Side-chain swaps in a minibinder against a GNAT domain protein

Target, an acetyltransferase (GNAT) domain-containing protein from Proteiniborus ethanoligenes: MLIARKAKDAKDNNEMLNILKQNYIDCNIENSSLSYIIEEDNNIIGGCNFYFIKDNAVINFLVIDKNKTGEKIGDGLLRAVLNYCLINGIKNAYFLGNNQYFIKKGFREEREFNKDVFEKTDKKSDTVLVCNIEKFLSKKCCP

Starting binder, 78 residues: EEFEDFSKSDLFLLAVDVAPDISRGKLSFEEAKEEANKKGLELTISADKDGTLTAELYSKKSGKKQKVIIEDAFKNSN

Modelled complex:
């Protein structure tokens, strides 16, 4: 049984952080952020951390346990998160950095920086990726 | 395993493909069941007032089933 849900407590966050360490990602979970996790048979196998700024979302990370079946779980998690964003009135999702996974999934380099997004981050990345959520969700997963 | 059978991740992707369309009223539960039937699957799908989507897919050929739960899949209604 697979469950996609919000992280509820410190146990959920700690298991997600363990997956981050497996992927060599150095990220913190901020108090104002939200996390969605994938649980398989009572085991957390992946997570996505993000936060809202006005009608935008900023994704901090998306990770899947390397010992689990691969890209499809990550794709499903991303779609579940973007659907959650959509029902909460979010229009665009951002990722601050050059990440080939998000580019492959249809995130594009933002040419005009959104100052609201940049004012809330101390990251000075040359690359900002953006996705229009409704447009992303209108496309089905691979044929 | 059968070549044409669906993995747990395939069933998860099917569930998250339909959730946005159901949430926006662009796809009915009956239409989702028909799409699953075209793939040899029996779909049982429900949504509750808390916004939780529950989907269970059953393969008629292999007898395998997988349950997928997506919390906060759509807005709560009053």
């Amino acid at each position: 049984m697979l469950i996609a849900r919000k992280a509820k407590d410190a146990k959920d966050n700690n298991e997600m952080l363990n997956i981050l360490k497996q992927n060599y990602i150095d990220c913190n979970i901020e108090n104002s952020s939200l996390s969605y996790i994938i649980e398989e048979d009572n085991n957390i196998i992946g997570g996505c951390n993000f936060y809202f700024i006005k009608d935008n979302a900023v994704i901090n990370f998306l990770v899947i346990d390397k010992n689990k079946t691969g890209e499809k779980i990550g794709d499903g998690l991303l779609r579940a998160v973007l659907n959650y964003c959509l029902i909460n009135g979010i229009k665009n999702a951002y990722f601050l950095g050059n990440n080939q996974y998000f580019i492959k999934k249809g995130f594009r380099e933002e040419r005009e920086f959104n100052k609201d997004v940049f004012e809330k981050t101390d990251k000075k990345s040359d690359t900002v990726l953006v996705c229009n959520i409704e447009k992303f969700l209108s496309k089905k997963c691979c044929p | 395993e059968e070549f044409e059978d669906f993995s747990k991740s395939d069933l998860f992707l099917l569930a998250v493909d339909v959730a946005p369309d159901i949430s926006r009223g662009k796809l009915s539960f009956e239409e989702a069941k028909e799409e699953a039937n075209k793939k040899g699957l029996e779909l049982t799908i429900s949504a509750d007032k808390d916004g939780t989507l529950t989907a269970e897919l059953y393969s008629k050929k292999s007898g395998k089933k997988q349950k997928v739960i997506i919390e906060d899949a759509f807005k709560n209604s009053n």

The binder's first helix lies along the target's helical surface, from K72 through R79 and N83 to L137. Its third strand pairs with the target's N-terminal strand at L2 and A4, and the loop that follows reaches target Y84 and I87. All structures and effects here are computed, with predicted complexes assessed at the interface and nothing measured. Each design is made from, and compared with, the best so far, called the reference.

With L13M/K67P, binding is expected to decrease relative to the starting binder. In the first helix, M13 meets target K72, D75 and C141, just as leucine does. In the strand, P67 keeps the contact with target M1 and the backbone hydrogen bond to L2. These contacts do not explain the drop, though proline generally suits strands poorly.

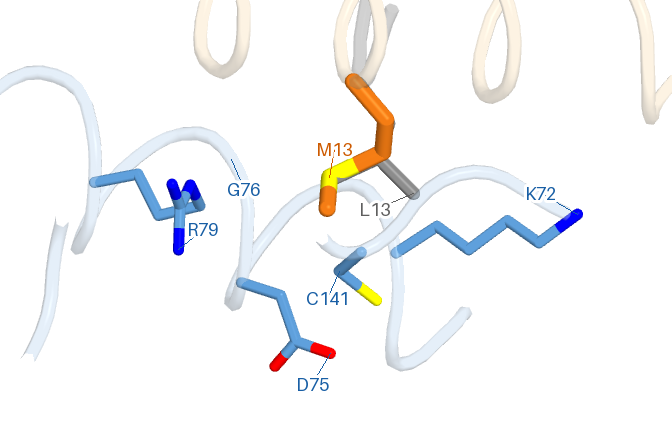
L13M near target K72, D75, R79 and C141, with the old side chain gray, the new one orange and target residues blue. Dashes in these pictures mark polar contacts in a single prediction; only those that persist from model to model count as bonds in the text.

P20R/D72T is a predicted loser for binding. R20 keeps proline's contacts with target N83 and L137 and hydrogen-bonds to the L137 backbone, but brings a positive charge close to target R79. In the loop, T72 only grazes target Y84, which aspartate rests against. Charge repulsion and looser loop packing are both plausible costs.

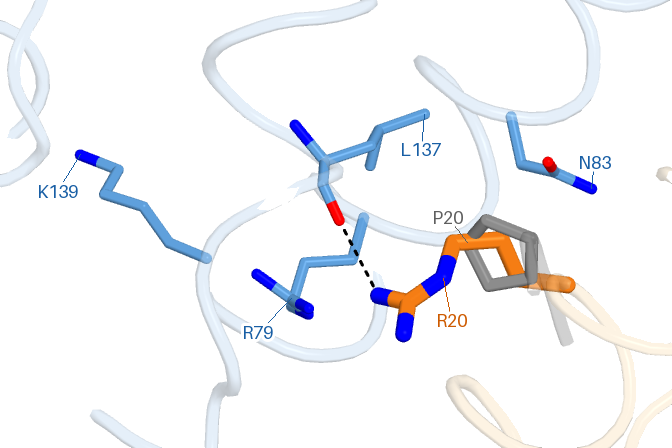
P20R beside target R79, N83, L137 and K139.

The I69S/K75R variant shows reduced binding in the prediction. S69 preserves the backbone pairing with target L2 and A4 but loses isoleucine's packing against M1 and I3. In the loop, R75 makes only slight contact with target I87, where lysine lies against it. Both swaps give up nonpolar contact, suggesting that strand pairing benefits from side-chain support.

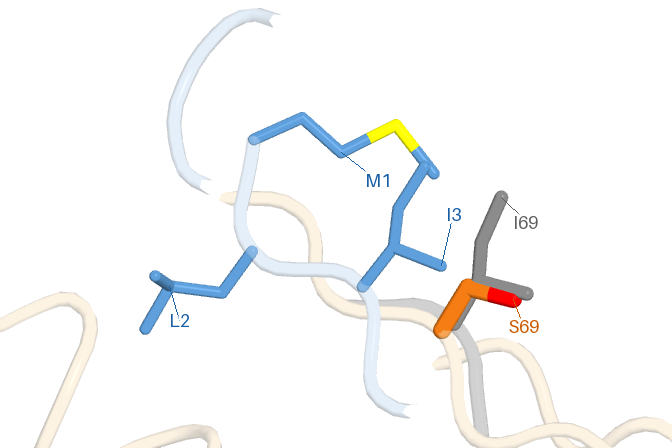
I69S opposite target M1, L2 and I3.

Assuming the binder acquires P20V/F74I, the modelled complex is more stable. V20 contacts target N83 and L137 as proline does, and loop residue 74 merely brushes I87 before and after. Elsewhere, binder V16 gains target A80, R24 reaches S138, and D72 forms a salt bridge with K6. Valine restores a backbone NH and may let the helix settle better, but its effect cannot be separated from that of F74I. This design becomes the reference.

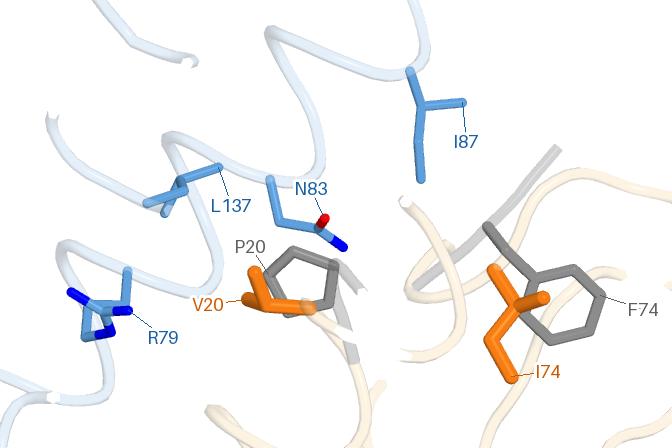
P20V and F74I with target R79, N83, I87 and L137.

Introducing L13A/A73D lowers predicted affinity. Alanine is too short to maintain leucine's packing against target K72, D75 and C141. In the loop, D73 gains a salt bridge to target K6 and a hydrogen bond to Y84, but loses alanine's backbone hydrogen bond to N83. The new polar contacts apparently do not make up for what the pair removes.

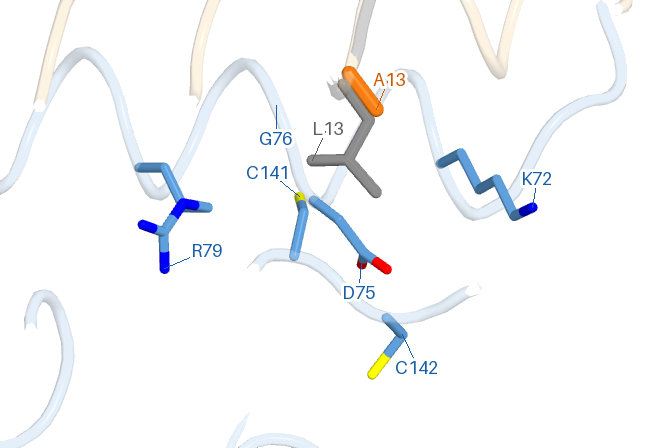
L13A facing target K72, D75, R79 and C141.

With Q66R/D72L, binding is expected to stay level with the reference. Strand residue Q66 touches target L2 and hydrogen-bonds to the M1 backbone, whereas R66 finds no lasting partner. L72 trades the K6 salt bridge and Y84 contact for packing against target A80 and N83. Nonpolar contact may compensate here, but with no net gain the reference stays.

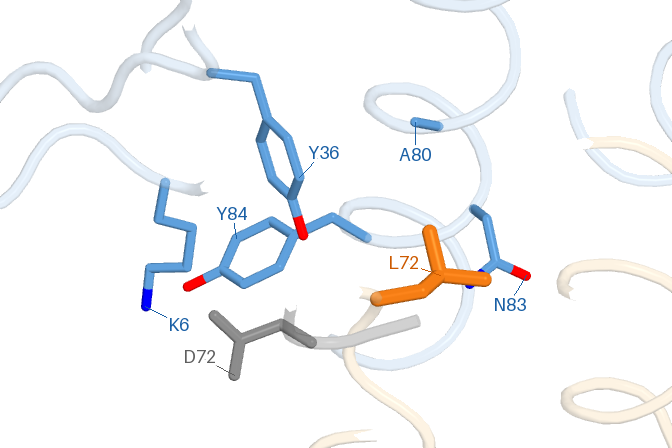
D72L among target K6, Y36, A80, N83 and Y84.

F12M/R24K looks neutral for predicted binding. Binder F12 sits in a hydrophobic patch formed by target L2, A4, I38, I73 and G76, and methionine still reaches L2, I38 and G76. Farther along the helix, K24 loses arginine's hold on target L86, L137 and S138. The contacts alone would suggest a loss, so a flexible hydrophobe may be adequate at 12, and the arginine may contribute little.

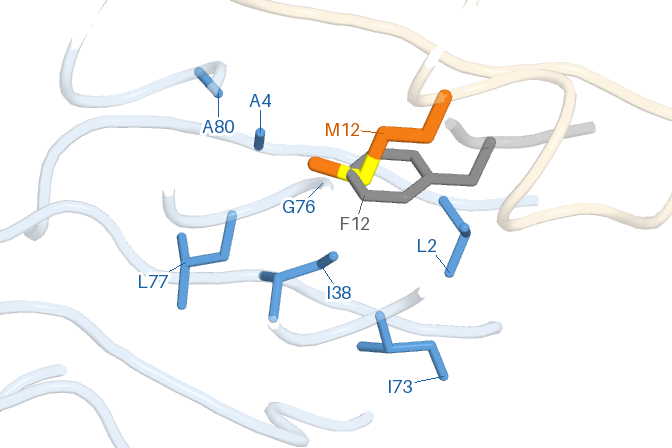
F12M against target L2, A4, I38, I73 and G76.

The D10R/R24F variant shows essentially unchanged binding in the model. Binder D10 touches target K72, while R10, which shares that lysine's charge, makes no persistent contact. F24 gives up target L86 and the hydrogen bond to S138 but lies against E134, L137 and S138. This end of the helix seems to accept an aromatic ring in place of a charge.

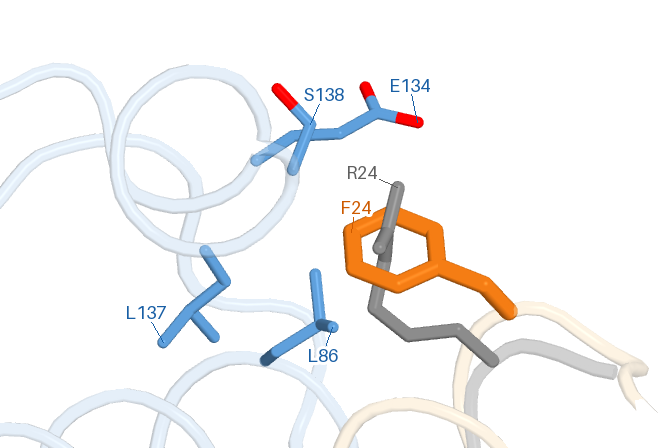
R24F near target L86, E134, L137 and S138.

If the binder takes on F3L/V68I, the complex is predicted to be about as stable as before. Residue 3, in the N-terminal loop, stays clear of the target in both forms, and strand residue 68 only skims target L2 as valine or isoleucine. Conservative swaps at such marginal positions have little to alter.

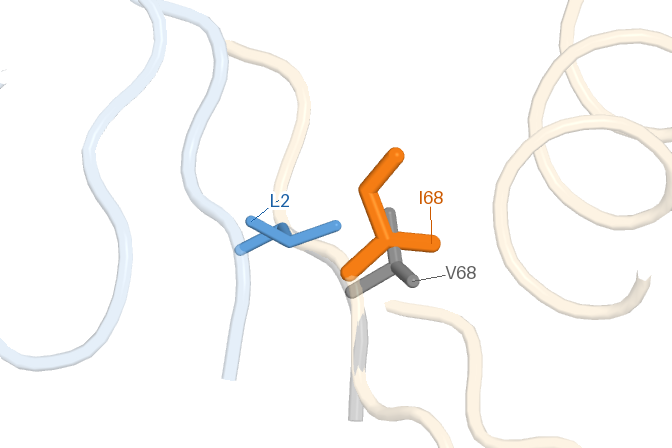
V68I next to target L2.

Introducing K8E/I69M keeps predicted affinity about the same. Helix residue 8 goes from a faint contact with target L2 to none. M69 loses target M1 but retains the backbone pairing and, unlike serine, still leans on I3. That fits the idea that position 69 needs enough nonpolar bulk to cover I3.

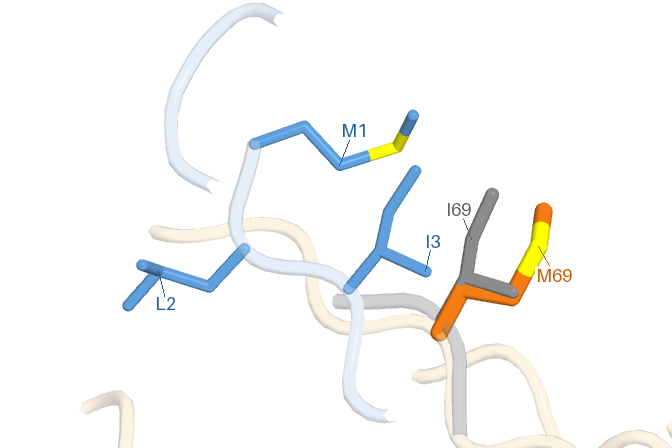
I69M alongside target M1, L2 and I3.

With K67Y/K75V, binding is expected to fall below that of the reference. Y67 keeps the contact with target M1 and the backbone bond to L2, and V75 still meets I87, so the swapped residues offer no clear explanation. The cost may be indirect, since binder D72 loses its salt bridge to target K6 and binder R24 leaves L86.

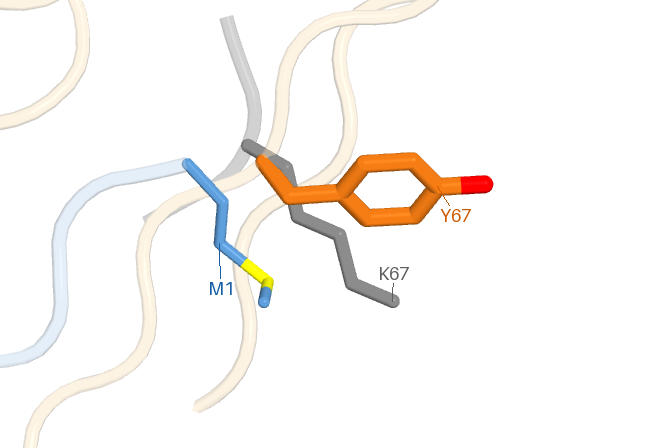
K67Y beside target M1.

D17M/E71K is a predicted winner. In the helix, M17 replaces a salt bridge to target R79 with packing against R79 and K140, whose long side chains offer nonpolar surface below their charged tips. In the strand, K71 reproduces glutamate's backbone bonds to target A4 and Y36 and its contact with R5. Binder F12 also gains target K72, and S23 hydrogen-bonds to N83. Neither swap can be credited alone, and both are carried into the new reference.

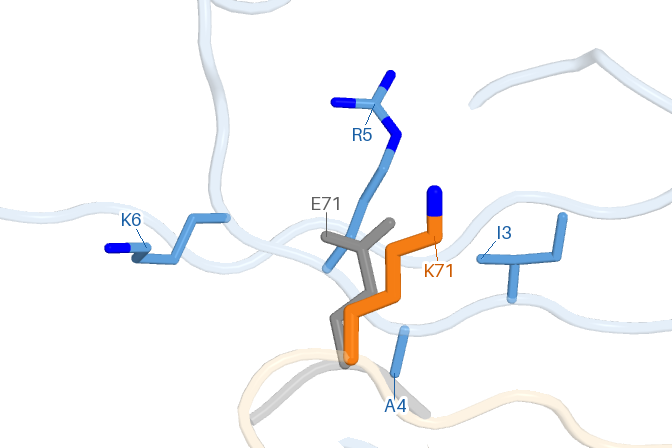
E71K along target I3, A4, R5 and K6.

The L14M/M17D variant shows about the same computed binding as this reference. M14 just reaches target P143, where leucine makes no regular contact. D17 recovers the salt bridge to target R79 and hydrogen-bonds to the C141 backbone. Ionic pairing and nonpolar packing therefore both seem workable at 17. This hints that E71K matters to the preceding gain, although L14M clouds the comparison. The reference keeps M17.

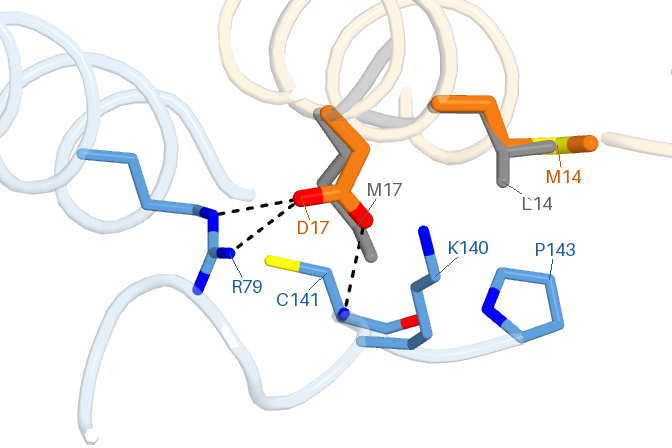
M17D and L14M with target R79, K140, C141 and P143.

Once the binder carries Q66E/A73E, the predicted complex is less stable. E66 exchanges packing against target L2 for a hydrogen bond to its backbone. E73, like the earlier aspartate, bonds to target K6 and Y84 while losing the backbone bond to N83. Binder S9 and F12 also leave target K72, and M17 leaves R79. An acid at 73 may pull the loop out of place, though both acids come with a second swap.

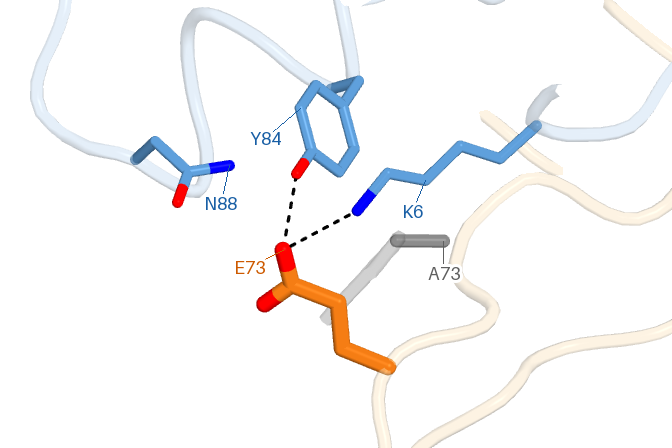
A73E near target K6, Y84 and N88, with the old binder laid onto the new pose.

Introducing R24L/K65R raises predicted affinity. L24 keeps contact with target L86 and L137, while shedding arginine's salt bridge to E134 and hydrogen bonds to S138 and the L137 backbone. Binder K26 now hydrogen-bonds to S138 instead. Leucine is a reasonable match for a pair of target leucines, but strand residue 65, though away from the target in both forms, could contribute indirectly. The pair becomes the reference.

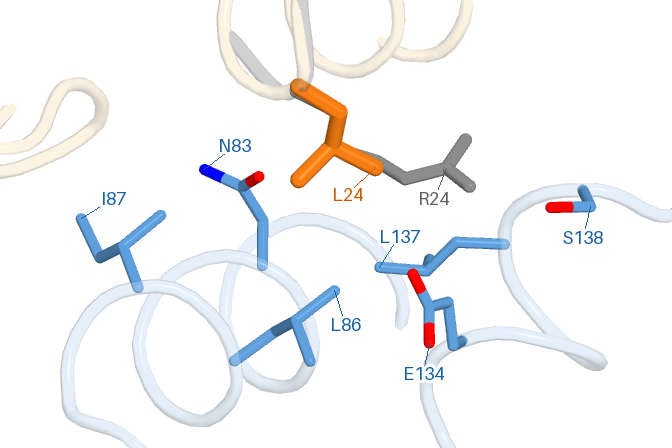
R24L with target L86, I87, E134, L137 and S138.

With L24R/A36M, binding is expected to stay level. R24 regains its polar bonds to target E134, L137 and S138, while binder K26 loses S138. Residue 36, in the second helix, does not engage the target as alanine or methionine. Since arginine returns without an evident penalty, the preceding gain cannot be assigned to leucine alone. The reference is unchanged.

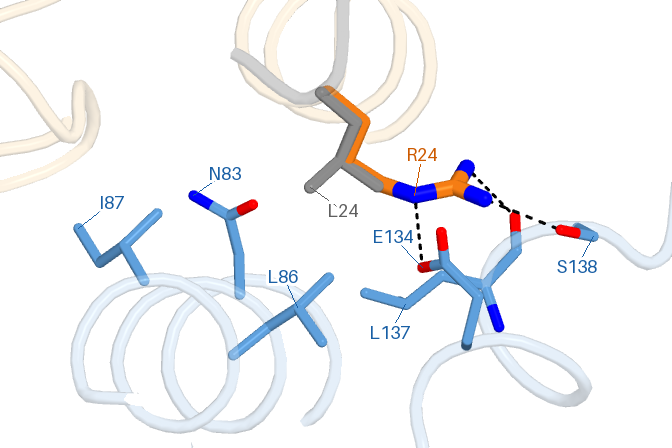
L24R with target L86, I87, E134, L137 and S138.

The best design overall carries D17M/P20V/R24L/K65R/E71K/F74I. It is predicted to bind far better than the starting binder, with a confidently modelled interface.

Final binder: EEFEDFSKSDLFLLAVMVAVDISLGKLSFEEAKEEANKKGLELTISADKDGTLTAELYSKKSGKRQKVIIKDAIKNSN

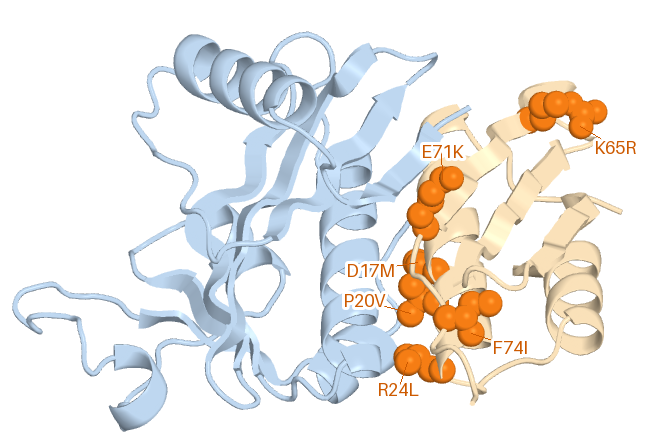
The final complex, with the target pale blue, the binder pale orange and side chains that differ from the start as orange spheres.

For this target, the predictions favor a mostly nonpolar helix face joined to a paired strand, though paired swaps make each single-position preference an inference. On the binder's helix, they favor a large hydrophobe at 12 for target L2 and I38, leucine at 13 by D75, and valine at 16 over G76 and at 20 against N83 and L137. Position 17 accepts methionine or aspartate beside target R79, and 24 tolerates charged or nonpolar side chains near L137.

On the binder's strand, the predictions favor backbone pairing from 67, 69 and 71 to target L2 and A4, with lysine at 67 and 71 and isoleucine or methionine at 69 to cover I3. In the loop, they favor aspartate or leucine at 72, alanine at 73 with its backbone bonded to target N83, and lysine at 75 against I87. The swaps to avoid, on the same evidence, are very small side chains at 13 or 69, a positive charge at 20 next to target R79, replacements for the lysines at 67 and 75, and acids at 73, even when they add a salt bridge.